A glycine in a proline-flanked loop marks the binding site on the target, a DUF1508 domain-containing protein. Having no side chain, it leaves the loop's backbone open to close approach.

Target sequence: MNYPKFQLLRSSNSQYYFVLRSKGNGEVILKASETYTTKQNCNSAIDSVRINAPYDSRYTKKDSLSNYTFNLKAANGQILSNSESYTSSSARDNGIEAVKRDAPGAPVEDLT

Starting design, an 84-residue minibinder: MSKYKSRKELVKKAREAGKELIEIDPFDPELIDYYMMVGYFIKLLVEEPEKFSKKQLRVFENTLMNLIDMVEELKEEKRKKLAQ

Modelled complex:
């Protein structure tokens, strides 16, 4: 078993992005809010996720019918990453707890 | 870890960096935030390291090293503002 992990990926426009795969089932629980022109900048964004993930104040929740999401932000308010869409607020909140548990120690798998 | 000889040395540097943040301005919310973030990773390395795999501990160490660099840049920025 090789989860949790970040995966560093190449986008179709030759930029880079990341996803975070959960410890339990390897499902994607977080994805980069943007692409990055260099691998170095993408890795720096991953580090920002790691350092900000433990704090409830860094999560912004959005509730709409059958579409519950969250964003993770840095201390300065910039959005670092977005969740998948969840069908309930309970499932979304469990996703936040998974990010808190998994992000700080997740290594990077470079798939580029 | 190539920057530091051991986990003990890394933790020592991280504690010094955190202490210096509070010495600059113990009421500045941004300095307090970084103090807490540094402390979080120190705790992961020191308090119950056996709960984590070697790979996880390496990630904590590398993340703490990068965080220390961010802290040093922040301290320089704040000291320049106080000198104005």
């Amino acid at each position: 078993m090789n989860y949790p992990k970040f995966q560093l990926l190449r986008s179709s426009n030759s930029q880079y992005y990341f996803v975070l795969r959960s410890k339990g089932n390897g499902e994607v629980i977080l994805k980069a809010s943007e692409t990055y022109t260099t691998k170095q900048n993408c890795n720096s964004a991953i580090d920002s996720v790691r350092i900000n993930a433990p704090y409830d104040s860094r999560y912004t929740k959005k509730d709409s019918l059958s579409n519950y999401t969250f964003n993770l932000k840095a201390a300065n308010g910039q959005i670092l990453s977005n969740s998948e869409s969840y069908t309930s607020s309970s499932a979304r909140d469990n996703g936040i707890e998974a990010v808190k548990r998994d992000a700080p120690g997740a290594p990077v798998e470079d798939l580029t | 870890m190539s920057k530091y000889k051991s986990r003990k040395e890394l933790v020592k540097k991280a504690r010094e960096a955190g202490k210096e943040l509070i010495e600059i301005d113990p009421f500045d919310p941004e300095l307090i935030d970084y103090y807490m973030m540094v402390g979080y990773f120190i705790k992961l390395l020191v308090e119950e390291p056996e709960k984590f795999s070697k790979k996880q501990l390496r990630v904590f160490e590398n993340t703490l090293m990068n965080l220390i660099d961010m802290v040093e840049e922040l301290k320089e920025e704040k000291r320049k503002k106080l000198a104005q």

The binder's second and third helices meet the target loop from Pro104 to Pro107, which includes that glycine, Gly105, and a neighbouring target surface bearing Asp47, Arg50, Ile51, Pro54, Tyr55 and Arg58. None of these binders has been made or assayed, so all structures and outcomes are predictions.

## Candidate 1: position 60

The first replacement is phenylalanine 60 to leucine in helix 3, where the ring rests against target Pro104 and Gly105. It gives a predicted gain and becomes the working design. Leu60 keeps both contacts, and binder Gln56 now reaches Gly105. The smaller side chain may let the helix settle closer to the loop.

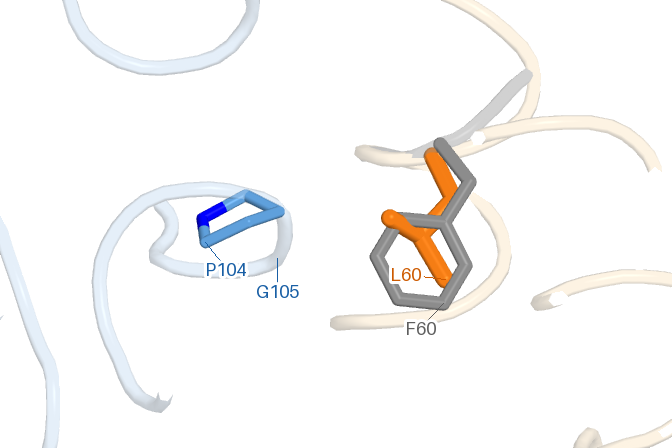
Phenylalanine 60 to leucine, with the old side chain gray, the new one orange and target Pro104 and Gly105 blue. These views use one predicted model apiece and draw its polar contacts as dashes; the description keeps to bonds found in a majority of the models.

## Candidate 2: positions 12 and 36

Lysine 12 to glutamate, in helix 1, accompanies methionine 36 to asparagine, in helix 2. Lys12 has no stable target contact, while the Met36 backbone hydrogen-bonds to target Tyr55. The pair greatly underperforms in silico. That bond survives and binder Met37 adds another to Tyr55, so the contacts do not explain the loss.

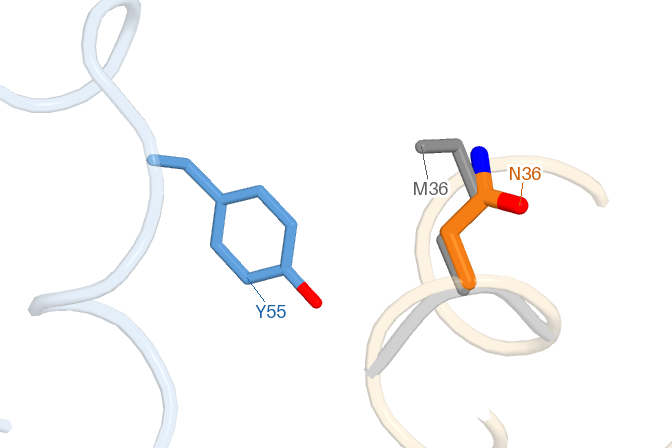
Methionine 36 to asparagine beside target Tyr55.

## Candidate 3: position 31

Leucine 31 to asparagine alters a helix 2 residue with no persistent target partner. The predicted loss is large, and the binder can no longer be placed reliably. Leucine may support the binder's own fold, a role poorly suited to polar, helix-disfavoring asparagine.

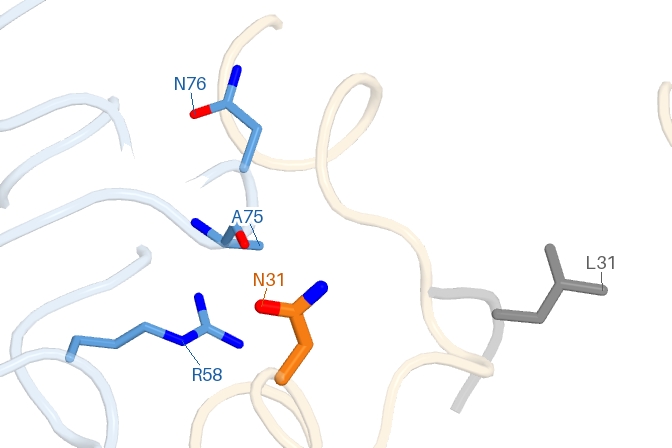
Leucine 31 to asparagine, overlaid on the earlier pose, with target Arg58, Ala75 and Asn76.

## Candidate 4: position 59

Valine 59 to asparagine changes a helix 3 residue nestled among target Arg50, Gly105, Ala106 and Pro107. It is predicted to be strongly deleterious. No dependable binding arrangement emerges, perhaps because burying an amide here costs hydrogen bonds to water without replacing them.

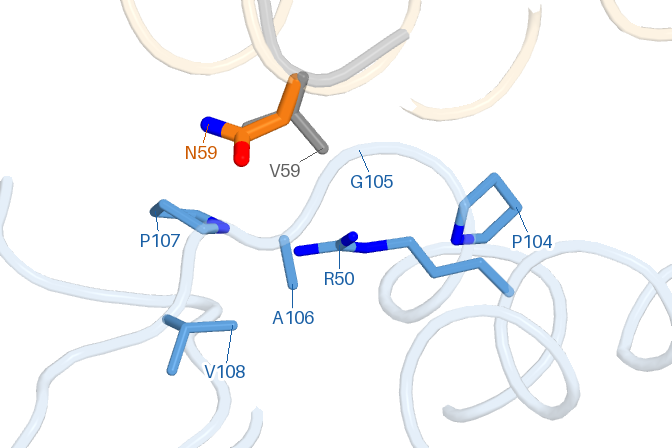
Valine 59 to asparagine, with target Arg50 and Pro104 through Val108.

## Candidate 5: positions 41 and 60

This candidate combines phenylalanine 41 to methionine, in helix 2, with leucine 60 to lysine. Phe41 touches target Ile51 and Pro104, and Leu60 touches Pro104 and Gly105. A large predicted loss follows, leaving the complex uncertain. Lysine's charge may suit this nonpolar patch poorly, though either replacement could contribute.

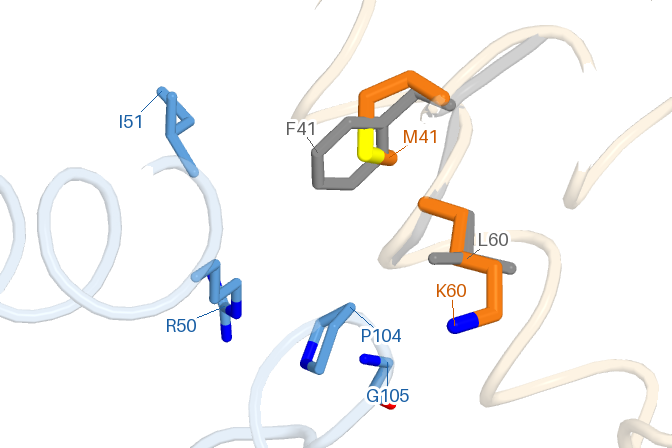
Leucine 60 to lysine and phenylalanine 41 to methionine, overlaid on the earlier pose, with target Arg50, Ile51, Pro104 and Gly105.

## Candidate 6: positions 41 and 59

Phenylalanine 41 to valine shrinks the side chain facing target Ile51 and Pro104, while valine 59 to tyrosine enlarges the one facing Arg50 and the glycine loop. Together they underperform by a wide margin in silico, with no reliable placement. A gap at one position and crowding at the other are both plausible.

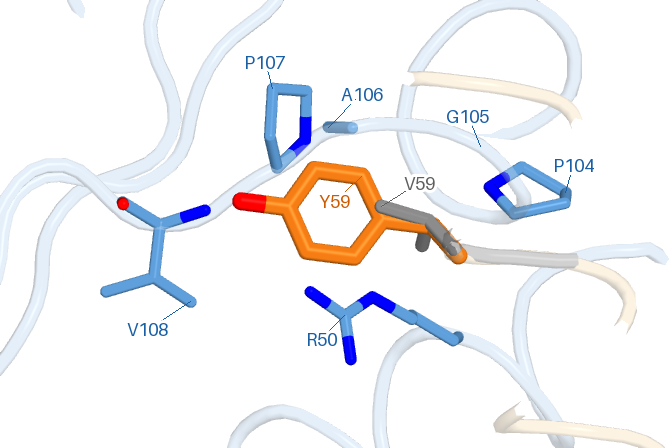
Valine 59 to tyrosine, overlaid on the earlier pose, with target Arg50 and Pro104 through Val108.

## Candidate 7: position 59

Valine 59 to isoleucine adds one carbon against target Arg50 and Gly105 through Pro107. The result is a large predicted loss and an ill-defined complex. Since both residues are hydrophobic and beta-branched, the position appears to have a tight size limit.

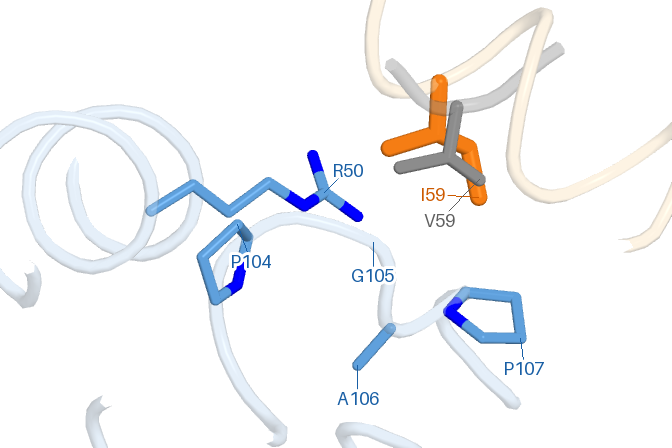
Valine 59 to isoleucine, with target Arg50 and Pro104 through Pro107.

## Candidate 8: positions 33 and 55

Aspartate 33 to serine, in helix 2, is paired with lysine 55 to arginine, in helix 3. Asp33 forms a salt bridge with target Arg58, and Lys55 lies against target Pro107. The combination is predicted to be highly deleterious and yields no convincing complex. Losing the charge pair is a likely cause, but the replacements are not tested separately.

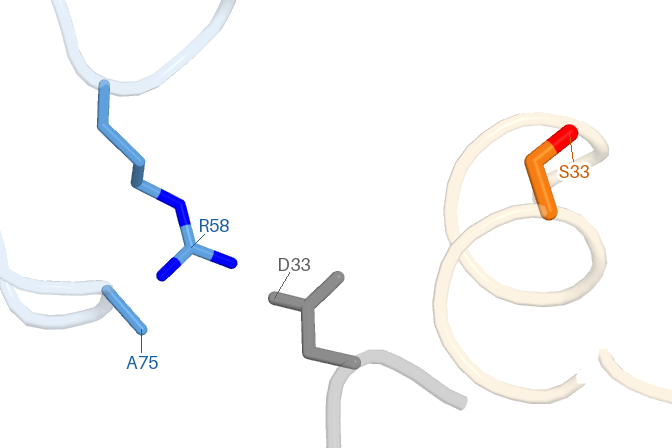
Aspartate 33 to serine, overlaid on the earlier pose, with target Arg58 and Ala75.

## Candidate 9: positions 55 and 75

Lysine 55 to glutamate and lysine 75 to isoleucine both fall in helix 3. Lys55 contacts target Pro107, whereas Lys75 has no regular target partner. The candidate far outperforms the working design in silico, and both replacements are carried forward. Glu55 still meets Pro107 and Ile75 gains no contact. Reduced positive charge may suit a site containing arginines, but neither replacement can be credited alone.

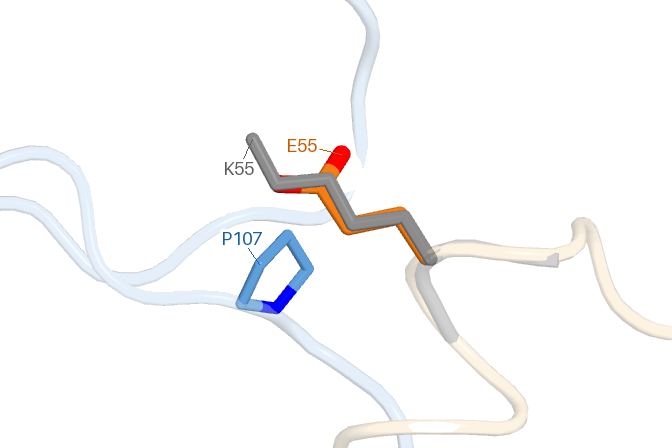
Lysine 55 to glutamate beside target Pro107.

## Candidate 10: positions 31 and 58

Leucine 31 to asparagine returns alongside arginine 58 to glutamate in the binder's helix 3. Neither original residue consistently touches the target. The predicted loss is large and the binder's placement doubtful. Given candidate 3, Asn31 could suffice to cause this, leaving the effect of Glu58 unknown.

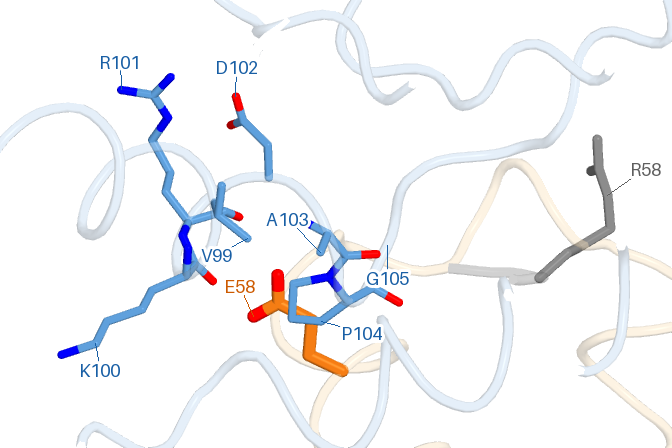
Binder arginine 58 to glutamate, overlaid on the earlier pose, with target Val99 through Gly105.

## Candidate 11: position 52

Phenylalanine 52 to tyrosine adds a hydroxyl to a binder loop residue without lasting target contact. It is predicted to be deleterious. Tyr52 also stays off the target, so the interface contacts offer no explanation.

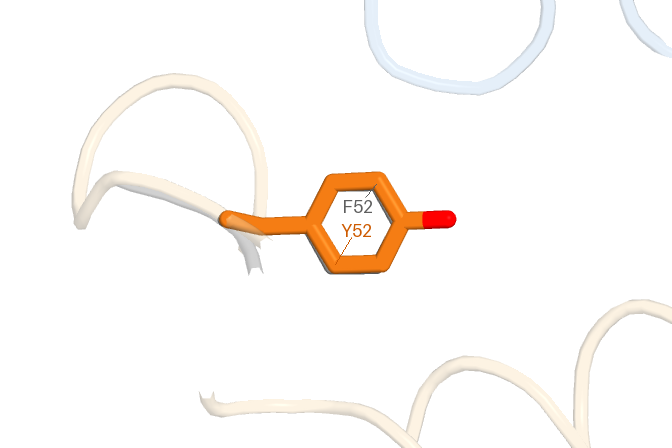
Phenylalanine 52 to tyrosine, with no target residue near enough to draw.

## Candidate 12: position 49

Proline 49 to arginine affects a helix 2 residue outside the interface. It brings a large predicted loss. Arg49 finds no target partner either, and the cause may be internal: proline restricts the backbone and could shape the turn toward helix 3.

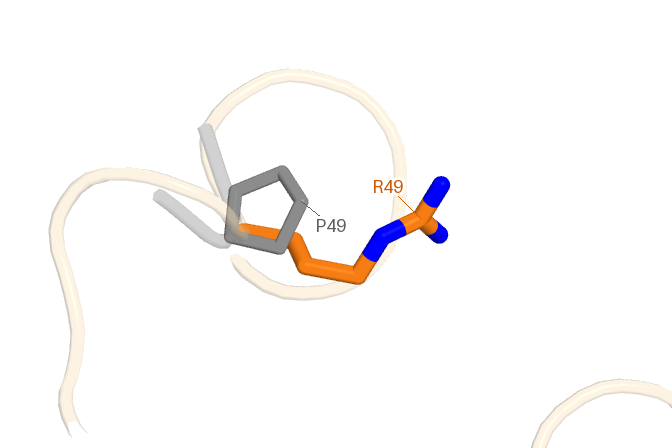
Proline 49 to arginine, with no target residue in drawing range.

## Candidate 13: position 31

Leucine 31 to asparagine is tried alone again, now in the design carrying Glu55 and Ile75, where Leu31 still lacks a stable target contact. It underperforms severely in silico, without a credible bound arrangement. The recurrence supports a structural role for the leucine.

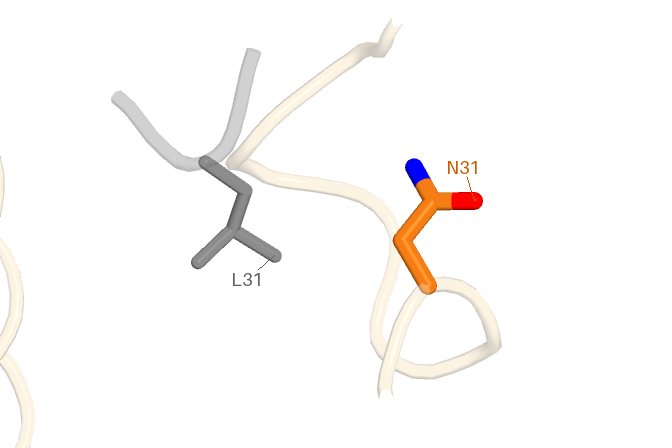
Leucine 31 to asparagine, overlaid on the earlier pose, with no target residue close enough to show.

## Candidate 14: position 66

Asparagine 66 to glutamine lengthens the helix 3 side chain that hydrogen-bonds to target Asp47. The change is predicted to be strongly deleterious. Gln66 touches Asp47 without that bond, while binder Met37 loses target Ile51 and binder Thr63 loses target Arg50. The extra methylene probably misplaces the amide and disturbs nearby packing.

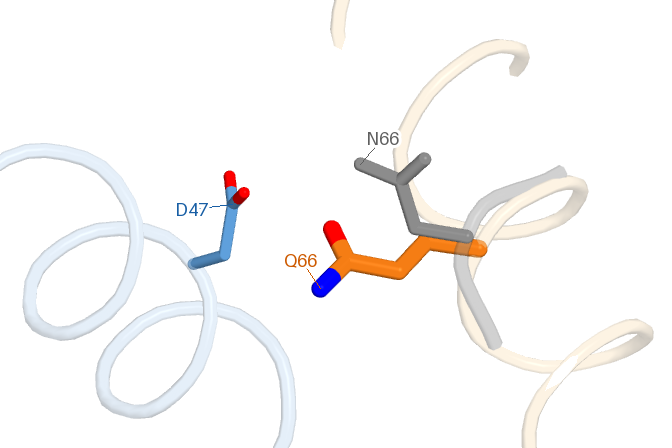
Asparagine 66 to glutamine beside target Asp47.

## Candidate 15: position 41

Phenylalanine 41 to methionine, now alone, replaces the ring lying against target Ile51 and Pro104. The outcome is a predicted loss. Met41 holds neither contact, suggesting that a broad, rigid ring spans these residues better than a flexible chain.

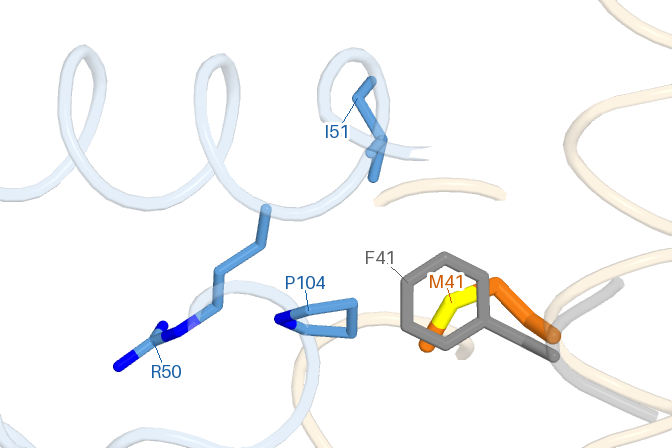
Phenylalanine 41 to methionine, with target Arg50, Ile51 and Pro104.

## Candidate 16: position 59

Valine 59 to tyrosine, also now alone, puts a ring where valine meets target Arg50 and Gly105 through Pro107. In silico, it greatly underperforms. Tyr59 hydrogen-bonds to the backbone of target Val108 but loses Ala106, and binder Met36 loses its bond to target Tyr55. The bulk likely shifts the binder, costing more than the new bond returns.

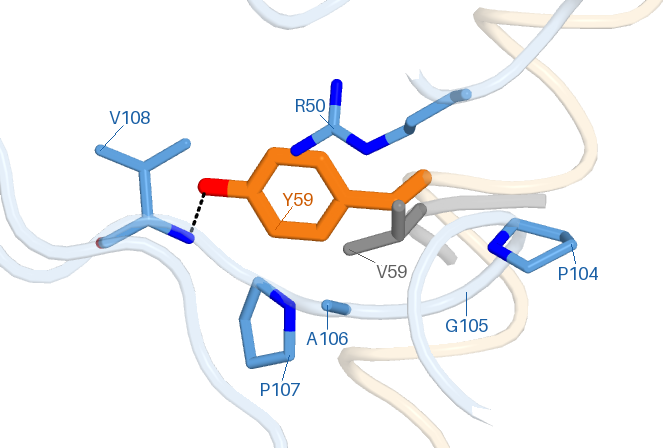
Valine 59 to tyrosine, with target Arg50 and Pro104 through Val108.

## Candidate 17: position 36

Methionine 36 to alanine trims the residue whose backbone bonds to target Tyr55. It is predicted to be neutral, and the working design keeps methionine. Ala36 retains the bond, so the long side chain seems dispensable. The loss in candidate 2 may therefore reflect Glu12 or asparagine's low helix propensity.

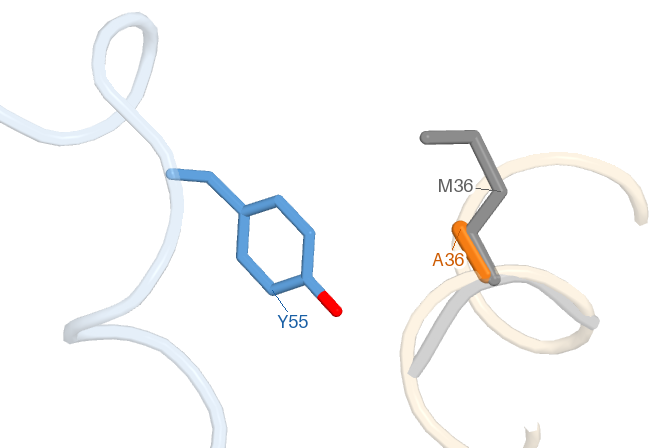
Methionine 36 to alanine beside target Tyr55.

## Candidate 18: position 55

Glutamate 55 to serine shortens and neutralizes the side chain resting on target Pro107. A large predicted loss results. Ser55 no longer maintains the contact that both lysine and glutamate make, so reach probably matters, and the lost negative charge may too.

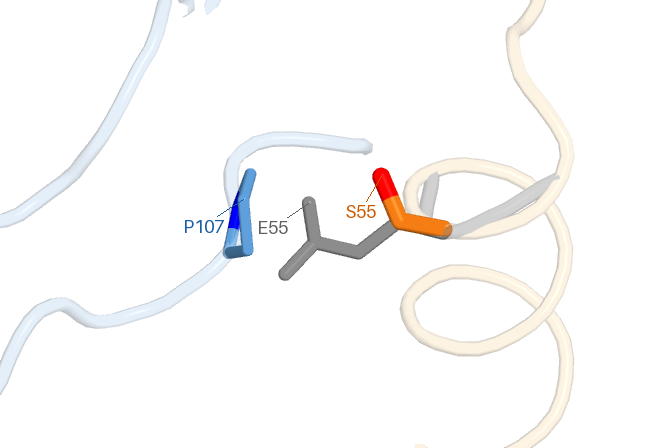
Glutamate 55 to serine beside target Pro107.

## Final design

Candidate 9 is the best overall and far outperforms the starting design in silico. It carries lysine 55 to glutamate, phenylalanine 60 to leucine and lysine 75 to isoleucine, and its interface is predicted with confidence.

Final sequence: MSKYKSRKELVKKAREAGKELIEIDPFDPELIDYYMMVGYFIKLLVEEPEKFSKEQLRVLENTLMNLIDMVEELIEEKRKKLAQ

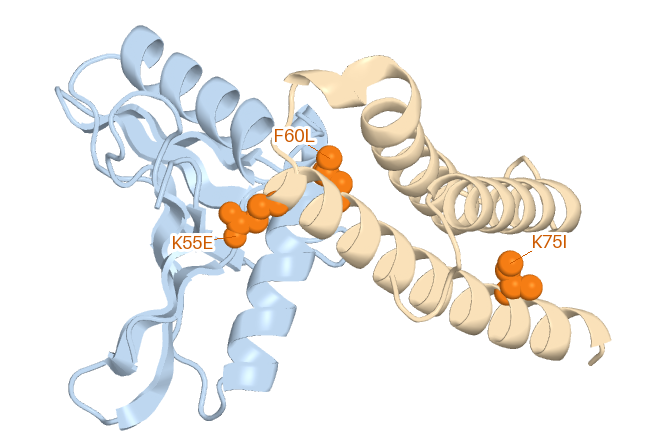
The final complex, with the target pale blue, the binder pale orange and side chains that differ from the start as orange spheres.

## What the target wants from a binder

The predictions favor closely fitted nonpolar side chains around the target's glycine loop: valine at binder position 59, leucine over phenylalanine at 60, and phenylalanine at 41 bridging target Ile51 and Pro104. Position 55 appears to need enough length to reach target Pro107, and does best as glutamate in a design that also carries Ile75.

The favored polar contacts are binder Asn66 with target Asp47 and, on less direct evidence, binder Asp33 with target Arg58. Position 36 bonds through its backbone and accepts methionine or alanine. Binder Met37, Tyr40, Gln56, Thr63, Leu67 and Met70 complete the modelled interface, although alternatives there are untested.

The predictions argue against enlarging Val59 or making it polar, removing the Phe41 ring, lengthening Asn66 or cutting Glu55 back to serine. They also favor keeping binder Leu31, Pro49 and Phe52, which make no stable target contact but may hold the binding helices in place.